The binder covers a patch of helix, strand and loop on its target, a putative pre-16S rRNA nuclease from Pseudomonadota. This surface mixes hydrophobic side chains with threonines and a few charged groups.

Target sequence: MPTRNPQTLPAGRWLALDIGTKRTGMAVSNSARTLATPKGSTDKLQNLDWDALKAEGITAVVIGFPLNMDGTEGPSTDRARSAADWVEKNTGLPTCLTDERLTSHQAEQAFSQQRTQGSRQTRASKKDSVGKIDATAATLILQATLDRLA

Starting design, a 92-residue minibinder: MSSSSERARERTRRLIKKKLSRLRSLARRAERLSGSGAFRRFFKSTVRAARRGYDDGVEEEDFVRFLETMEEVLKIELARLEREERRRRRRQ

Backbone model:
């Protein structure tokens, strides 16, 4: 069962997921959980090599929980809950649903606008920019979580 | 040789300082264009995280990736702010 309290997660490296409608951005921490770095994106969680991730030291998964500004849930939080449940059921890794509202809101809005307004970009440039934006957002989510625990 | 190890650690410190200096410059520009203290707070949070990572022995490559990611966030926001500033000037 996903937690909302990241202090309960085990020591080790943490993987962060920013669940989108089509793609999921990813970030990873160092083992001491002080810095987050981008790890790319994926279109399906089942495509990840979870055994390899565990072998690399991943012990927990932090998943962005994009509550509305008034604190209510919606389709985006439904997707995040479903992802957390899937991860726990299929990988055995514990998960944390982490509130995105304050620390990532401004950056997330900037990245969301860029993802929707890339009409002047080439097809290859647009695809590269989207993947970088997804991983950057996941990095911000993870870093905010690590900073709160410091 | 210990002087080799000390030179490597000093190069890491200089790299971090250089990247933080650039980040500060971007954050100050964003603050001026927006009037928002959020960019200064973002920079200060980044400095604190970098200090903790350095104390914890984080590898230079991970510092670079982290700081470049934070810089990218500010560059994207600056581009938005600069477009808004140009639109405001054209209406005058």

All structures and outcomes here are computed, with each change judged from a predicted complex and nothing measured. Each step mutates the working design, the best binder so far, and is compared with it.

## Step 1

What do Arg52Glu in binder helix 2, Val58Ile in the following loop and Glu72Met in helix 3 do together?

Result: The variant is a far poorer predicted binder, with no reliable placement. Arg52 and Glu72 originally form salt bridges with target Asp147 and Lys132, while Val58 rests on target Leu35. Reversing one charge and removing the other probably costs both bridges.

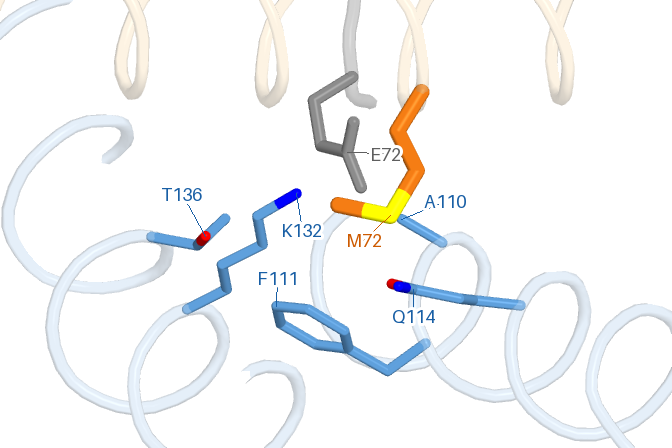
Glu72Met near target Phe111, Lys132 and Thr136, with the old side chain gray, the new one orange and target residues blue. Dashes in these pictures mark polar contacts in a single prediction; a bond that most other predictions lack is treated as absent in the text.

## Step 2

How does the binder fare with Gly53Pro in helix 2, plus Glu72His and Arg80Asn in helix 3?

Result: The calculation strongly disfavors them and finds no dependable complex. Gly53 only grazes target Thr34 and Leu35, but proline could distort its helix. Histidine lacks the negative charge that pairs with target Lys132. Arg80 has no lasting contact to lose.

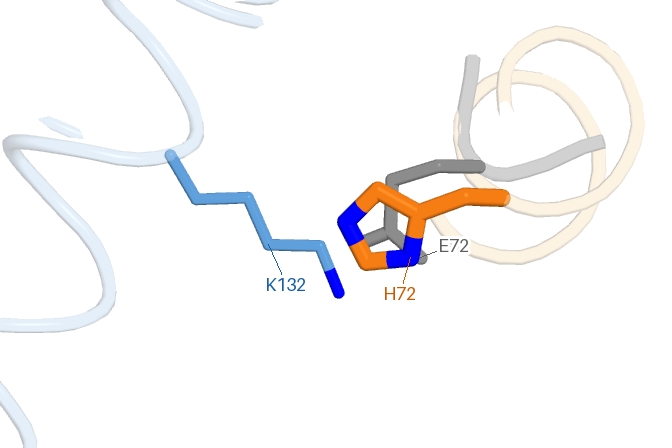
Glu72His beside target Lys132.

## Step 3

What follows from Ala50Leu in helix 2, with Phe66Trp and Val73Thr in helix 3?

Result: Predicted binding is much worse, and the binder's position becomes uncertain. Ala50 brushes target Leu35 and Phe66 lies against Leu35 and Gln143, so larger residues may crowd this area. Threonine adds a hydroxyl where Val73 meets the target's hydrophobic Phe111 and Leu140.

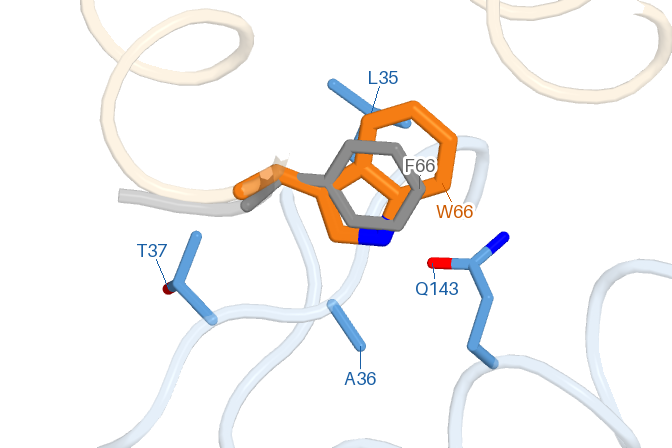
Phe66Trp with target Leu35, Thr37 and Gln143.

## Step 4

What is the effect of Ala50Trp, Arg52Leu, Val58Ile and, in helix 3, Arg65Trp?

Result: This set is computed to be highly unfavorable, and the binder docks differently. Leu52 loses the salt bridge to target Asp147. Trp65 meets target Pro38 and Lys132, whereas arginine lies on Thr37 and hydrogen-bonds to the Pro38 backbone. Ile58 reaches target Asn30 and Thr37 as well as Leu35, which Trp50 only skims. The added contacts evidently do not compensate.

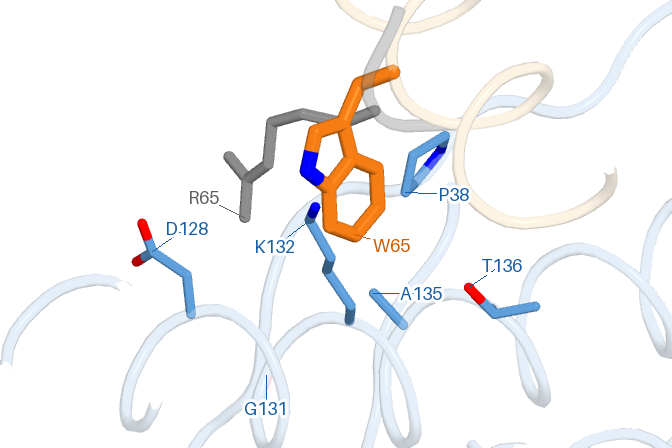
Arg65Trp with target Pro38, Lys132 and Thr136.

## Step 5

How do Val58Ile, Arg65Tyr and the helix 3 mutation Met70Leu combine?

Result: They are predicted to be very damaging, leaving no trustworthy arrangement. Tyrosine may fit poorly where Arg65 meets the target strand at Thr37 and Pro38. Branched leucine may not reproduce flexible Met70's fit against target Leu140.

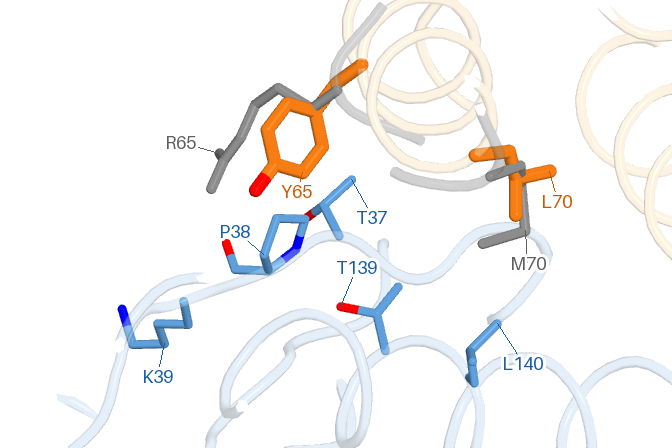
Arg65Tyr and Met70Leu near target Thr37, Pro38 and Leu140.

## Step 6

What happens with Phe66Leu, Thr69Gln and Arg80Ile, all in helix 3?

Result: The calculation goes heavily against this variant and cannot place it securely. Leucine offers target Leu35 and Gln143 less surface than Phe66 does. Glutamine may be too long for the spot Thr69 occupies against target Thr136 and Thr139.

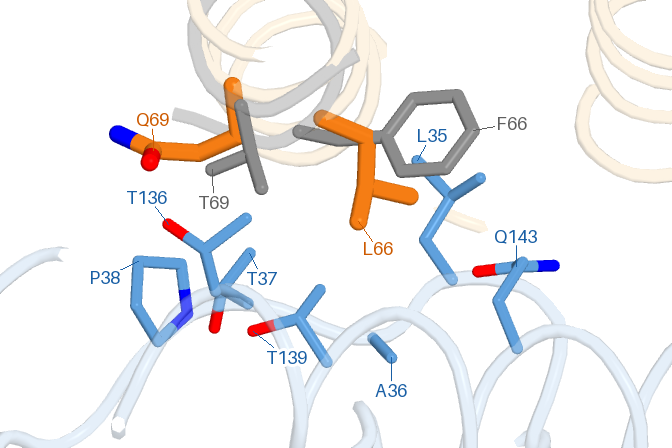
Thr69Gln and Phe66Leu with target Leu35, Thr136, Thr139 and Gln143.

## Step 7

What comes of Phe42Tyr in helix 2, Val58Asn in the loop, and Val73Leu and Ile76Gln in helix 3?

Result: The design is predicted to bind far worse, without a credible docking. Tyrosine and asparagine bring polar groups to positions facing target Leu140 and Leu35, respectively, which may weaken hydrophobic packing. Leucine reshapes the contact with target Phe111 and Leu140. Ile76 hardly reaches target Gln114.

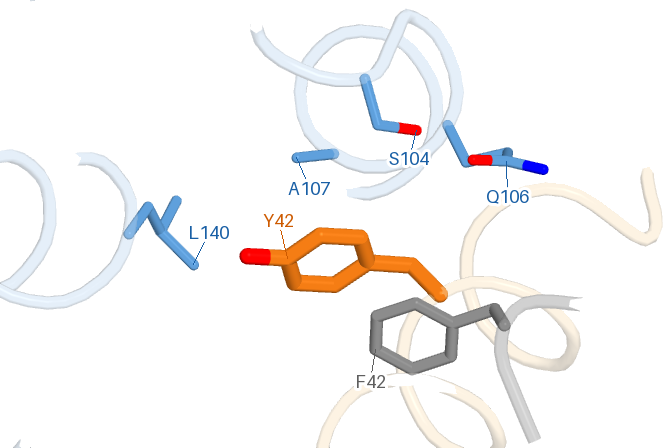
Phe42Tyr near target Ala107 and Leu140.

## Step 8

How does Asp56Tyr in helix 2 perform alongside Arg65Leu, Met70Leu and Glu72Gln?

Result: A much poorer predicted binder emerges, with no well-defined pose. Tyrosine adds bulk where Asp56 sits on target Thr34, and neutral Gln72 cannot form the salt bridge to target Lys132. The leucines replace residues touching the target strand and Leu140. No single cause can be separated.

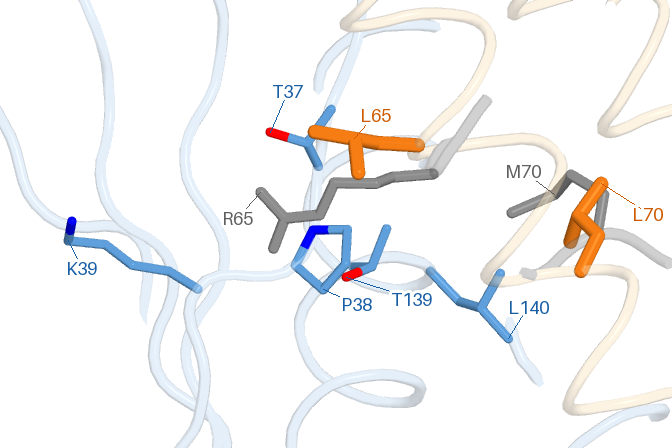
Arg65Leu and Met70Leu near target Thr37, Pro38 and Leu140.

## Step 9

What about Arg29Gln in helix 1, with Ile76Gln and Glu77Asn in helix 3?

Result: The calculation favors this variant, which becomes the working design. Where Glu77 only brushes target Ala110, Asn77 lies against Phe111 and hydrogen-bonds to the Ser112 backbone, a role suited to its short, neutral amide. Binder Ala38 gains contacts with target Glu108 and Phe111, and binder Phe39 with Ala110.

Gln76 grazes target Gln114 and Ile133, and position 29 stays out of steady contact. Asn77 is a plausible contributor, but its effect is not isolated.

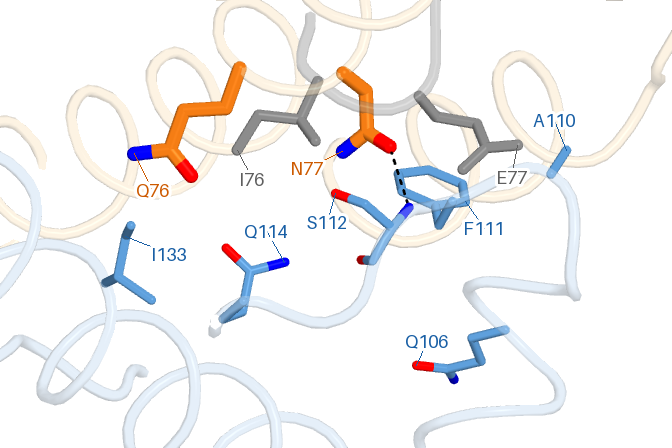
Glu77Asn and Ile76Gln with target Ala110, Phe111, Ser112 and Gln114.

## Step 10

What changes with Arg32Ala in helix 1 and Arg65Leu, Glu68Gln and Thr69Val in helix 3?

Result: The set is predicted to be advantageous and joins the working design. Leu65 gives up arginine's backbone hydrogen bond but packs against target Thr37 and Pro38. Val69, threonine's nonpolar look-alike, keeps target Thr136 and Thr139 and adds Pro38. Together they may form a better hydrophobic patch, although Arg65Leu also appears in the disfavored step 8. Positions 32 and 68 remain without steady contacts.

Elsewhere, binder Asp62 gains target Thr37 and Met70 gains Gln143. Binder Ala38 loses target Glu108 and Phe111, and Arg41 loses a salt bridge to Glu108.

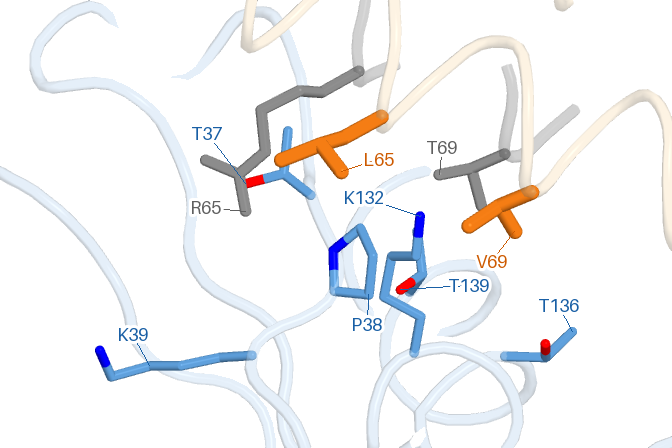
Thr69Val and Arg65Leu with target Thr37, Pro38, Thr136 and Thr139.

## Step 11

Where do Asp56Pro, Gln76Asn and the helix 3 mutation Arg83Tyr lead?

Result: They are computed to be very unfavorable, and no convincing complex forms. Asp56 now rests on target Ala32 and Thr34, and proline may disturb the backbone there. Neither Gln76 nor Arg83 touches the target consistently, so contacts say little about their part.

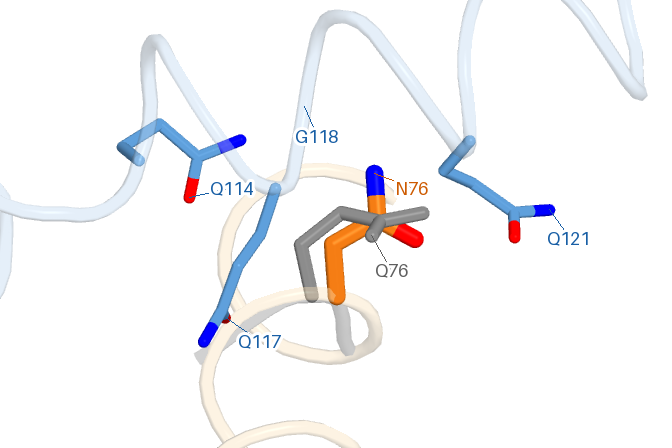
Gln76Asn near target Gln114, Gln117 and Gln121.

## Step 12

What is the outcome of Gly53Ser, Val69Ile, Gln76Glu and Asn77Gln?

Result: Predicted binding falls sharply, with the pose unresolved. Asn77 now hydrogen-bonds to the backbone of target Ala110, and the longer glutamine may overshoot. Isoleucine could overfill Val69's place among target Pro38, Thr136 and Thr139. Serine adds bulk near target Thr34 and Leu35, while Glu76 adds charge outside the steady interface.

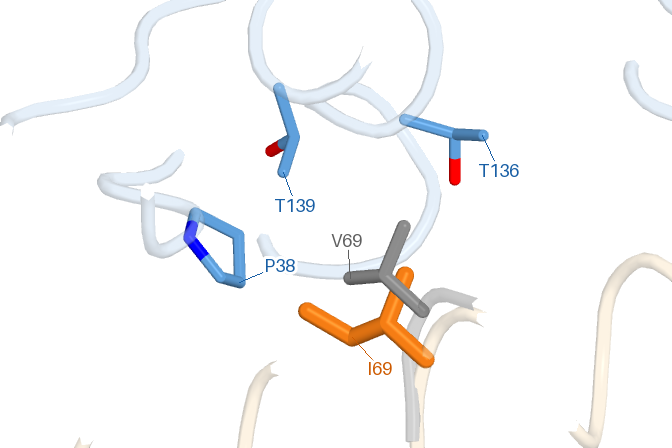
Val69Ile among target Pro38, Thr136 and Thr139.

## Step 13

How does helix 3 respond to Leu65Ala, Val69Tyr and Arg83Leu?

Result: The variant is strongly disfavored by the calculation and cannot be positioned reliably. Alanine removes most of the side chain covering target Thr37 and Pro38, while tyrosine is probably too large for Val69's site. Arg83 has no steady partner.

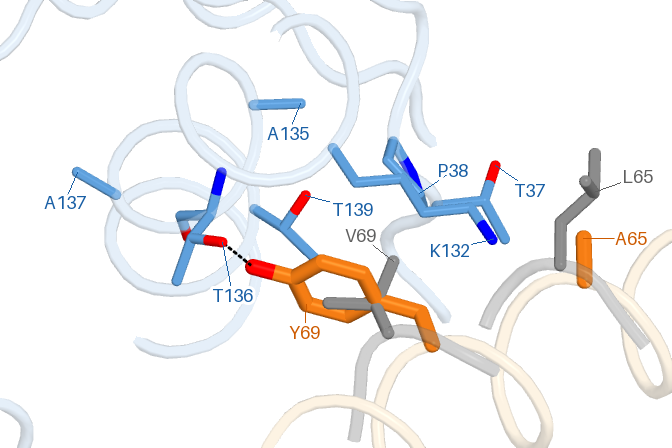
Val69Tyr and Leu65Ala with target Thr37, Pro38, Thr136 and Thr139.

## Step 14

What do Ala38Pro, Ala49Gly and Ala50Ser in helix 2 bring, together with Gln76Phe?

Result: The prediction is for much worse binding, with no settled placement. Ala38 sits against target Ala107, while Ala49 and Ala50 lightly touch the target around Leu35. All three replacements favor helices less than alanine and may loosen helix 2. Gln76 offers no steady contact to explain the change.

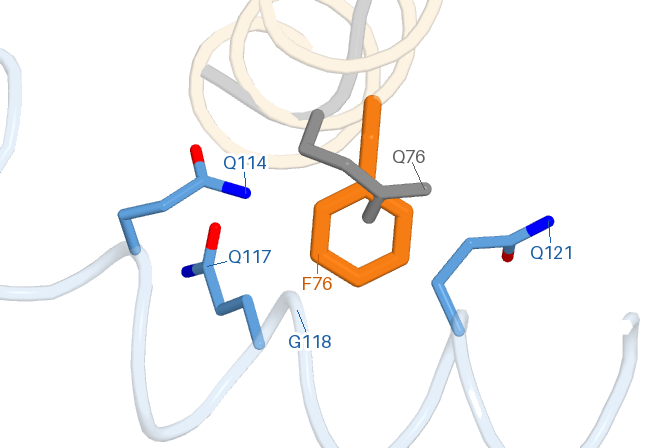
Gln76Phe near target Gln114, Gln117 and Gln121.

## Step 15

How do Ala38Val and Phe39Val in helix 2 fare with Val58Tyr in the loop?

Result: The combination is predicted to be severely damaging, and the docking is uncertain. Valine may crowd target Ala107 at position 38, yet fall short of Ala110 at position 39. Tyrosine may be too bulky where Val58 meets target Asn30 and Leu35.

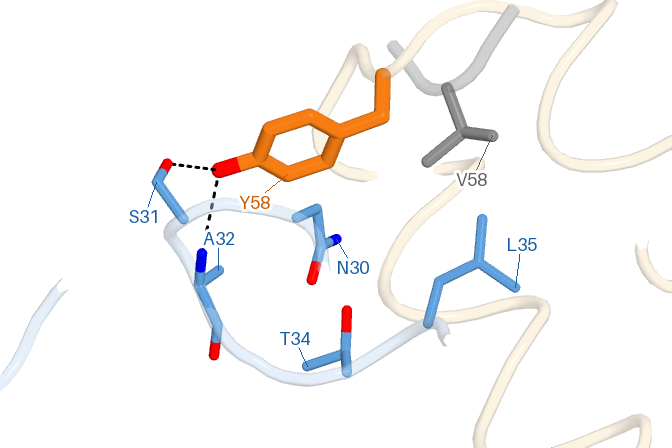
Val58Tyr near target Asn30, Thr34 and Leu35.

## What the target wants

The best design carries the mutations of steps 9 and 10. It is a far better predicted binder than the start, with a confidently modelled interface.

Final sequence: MSSSSERARERTRRLIKKKLSRLRSLARQAEALSGSGAFRRFFKSTVRAARRGYDDGVEEEDFVLFLQVMEEVLKQNLARLEREERRRRRRQ

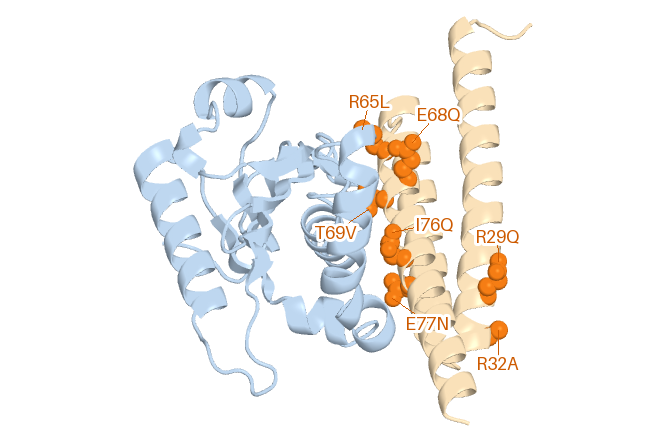
The final complex, with the target pale blue, the binder pale orange and side chains that differ from the start as orange spheres.

Because mutations always come in groups, preferences at single positions are inferences. The predictions favor a closely fitted hydrophobic face. Binder Val58, Phe63 and Phe66 cover target Leu35, while Phe42, Met70 and Val73 cover Leu140, with Val73 also reaching Phe111. Aliphatic Leu65 and compact Val69 suit the patch around target Pro38, and binder Ala38 and Phe39 meet target Ala107 and Ala110.

Among the binder's polar residues, the predictions favor a positive Arg52 for target Asp147, a short amide at 77 for the backbone near target Ala110, and Asp56 and Asp62 against target Thr34 and Thr37. Every variant replacing binder Glu72 fares much worse, although its salt bridge is not among the final contacts.

The disfavored sets suggest avoiding prolines in helix 2, aromatic rings at binder positions 58, 65 and 69, and new polar groups against target Leu35 and Leu140.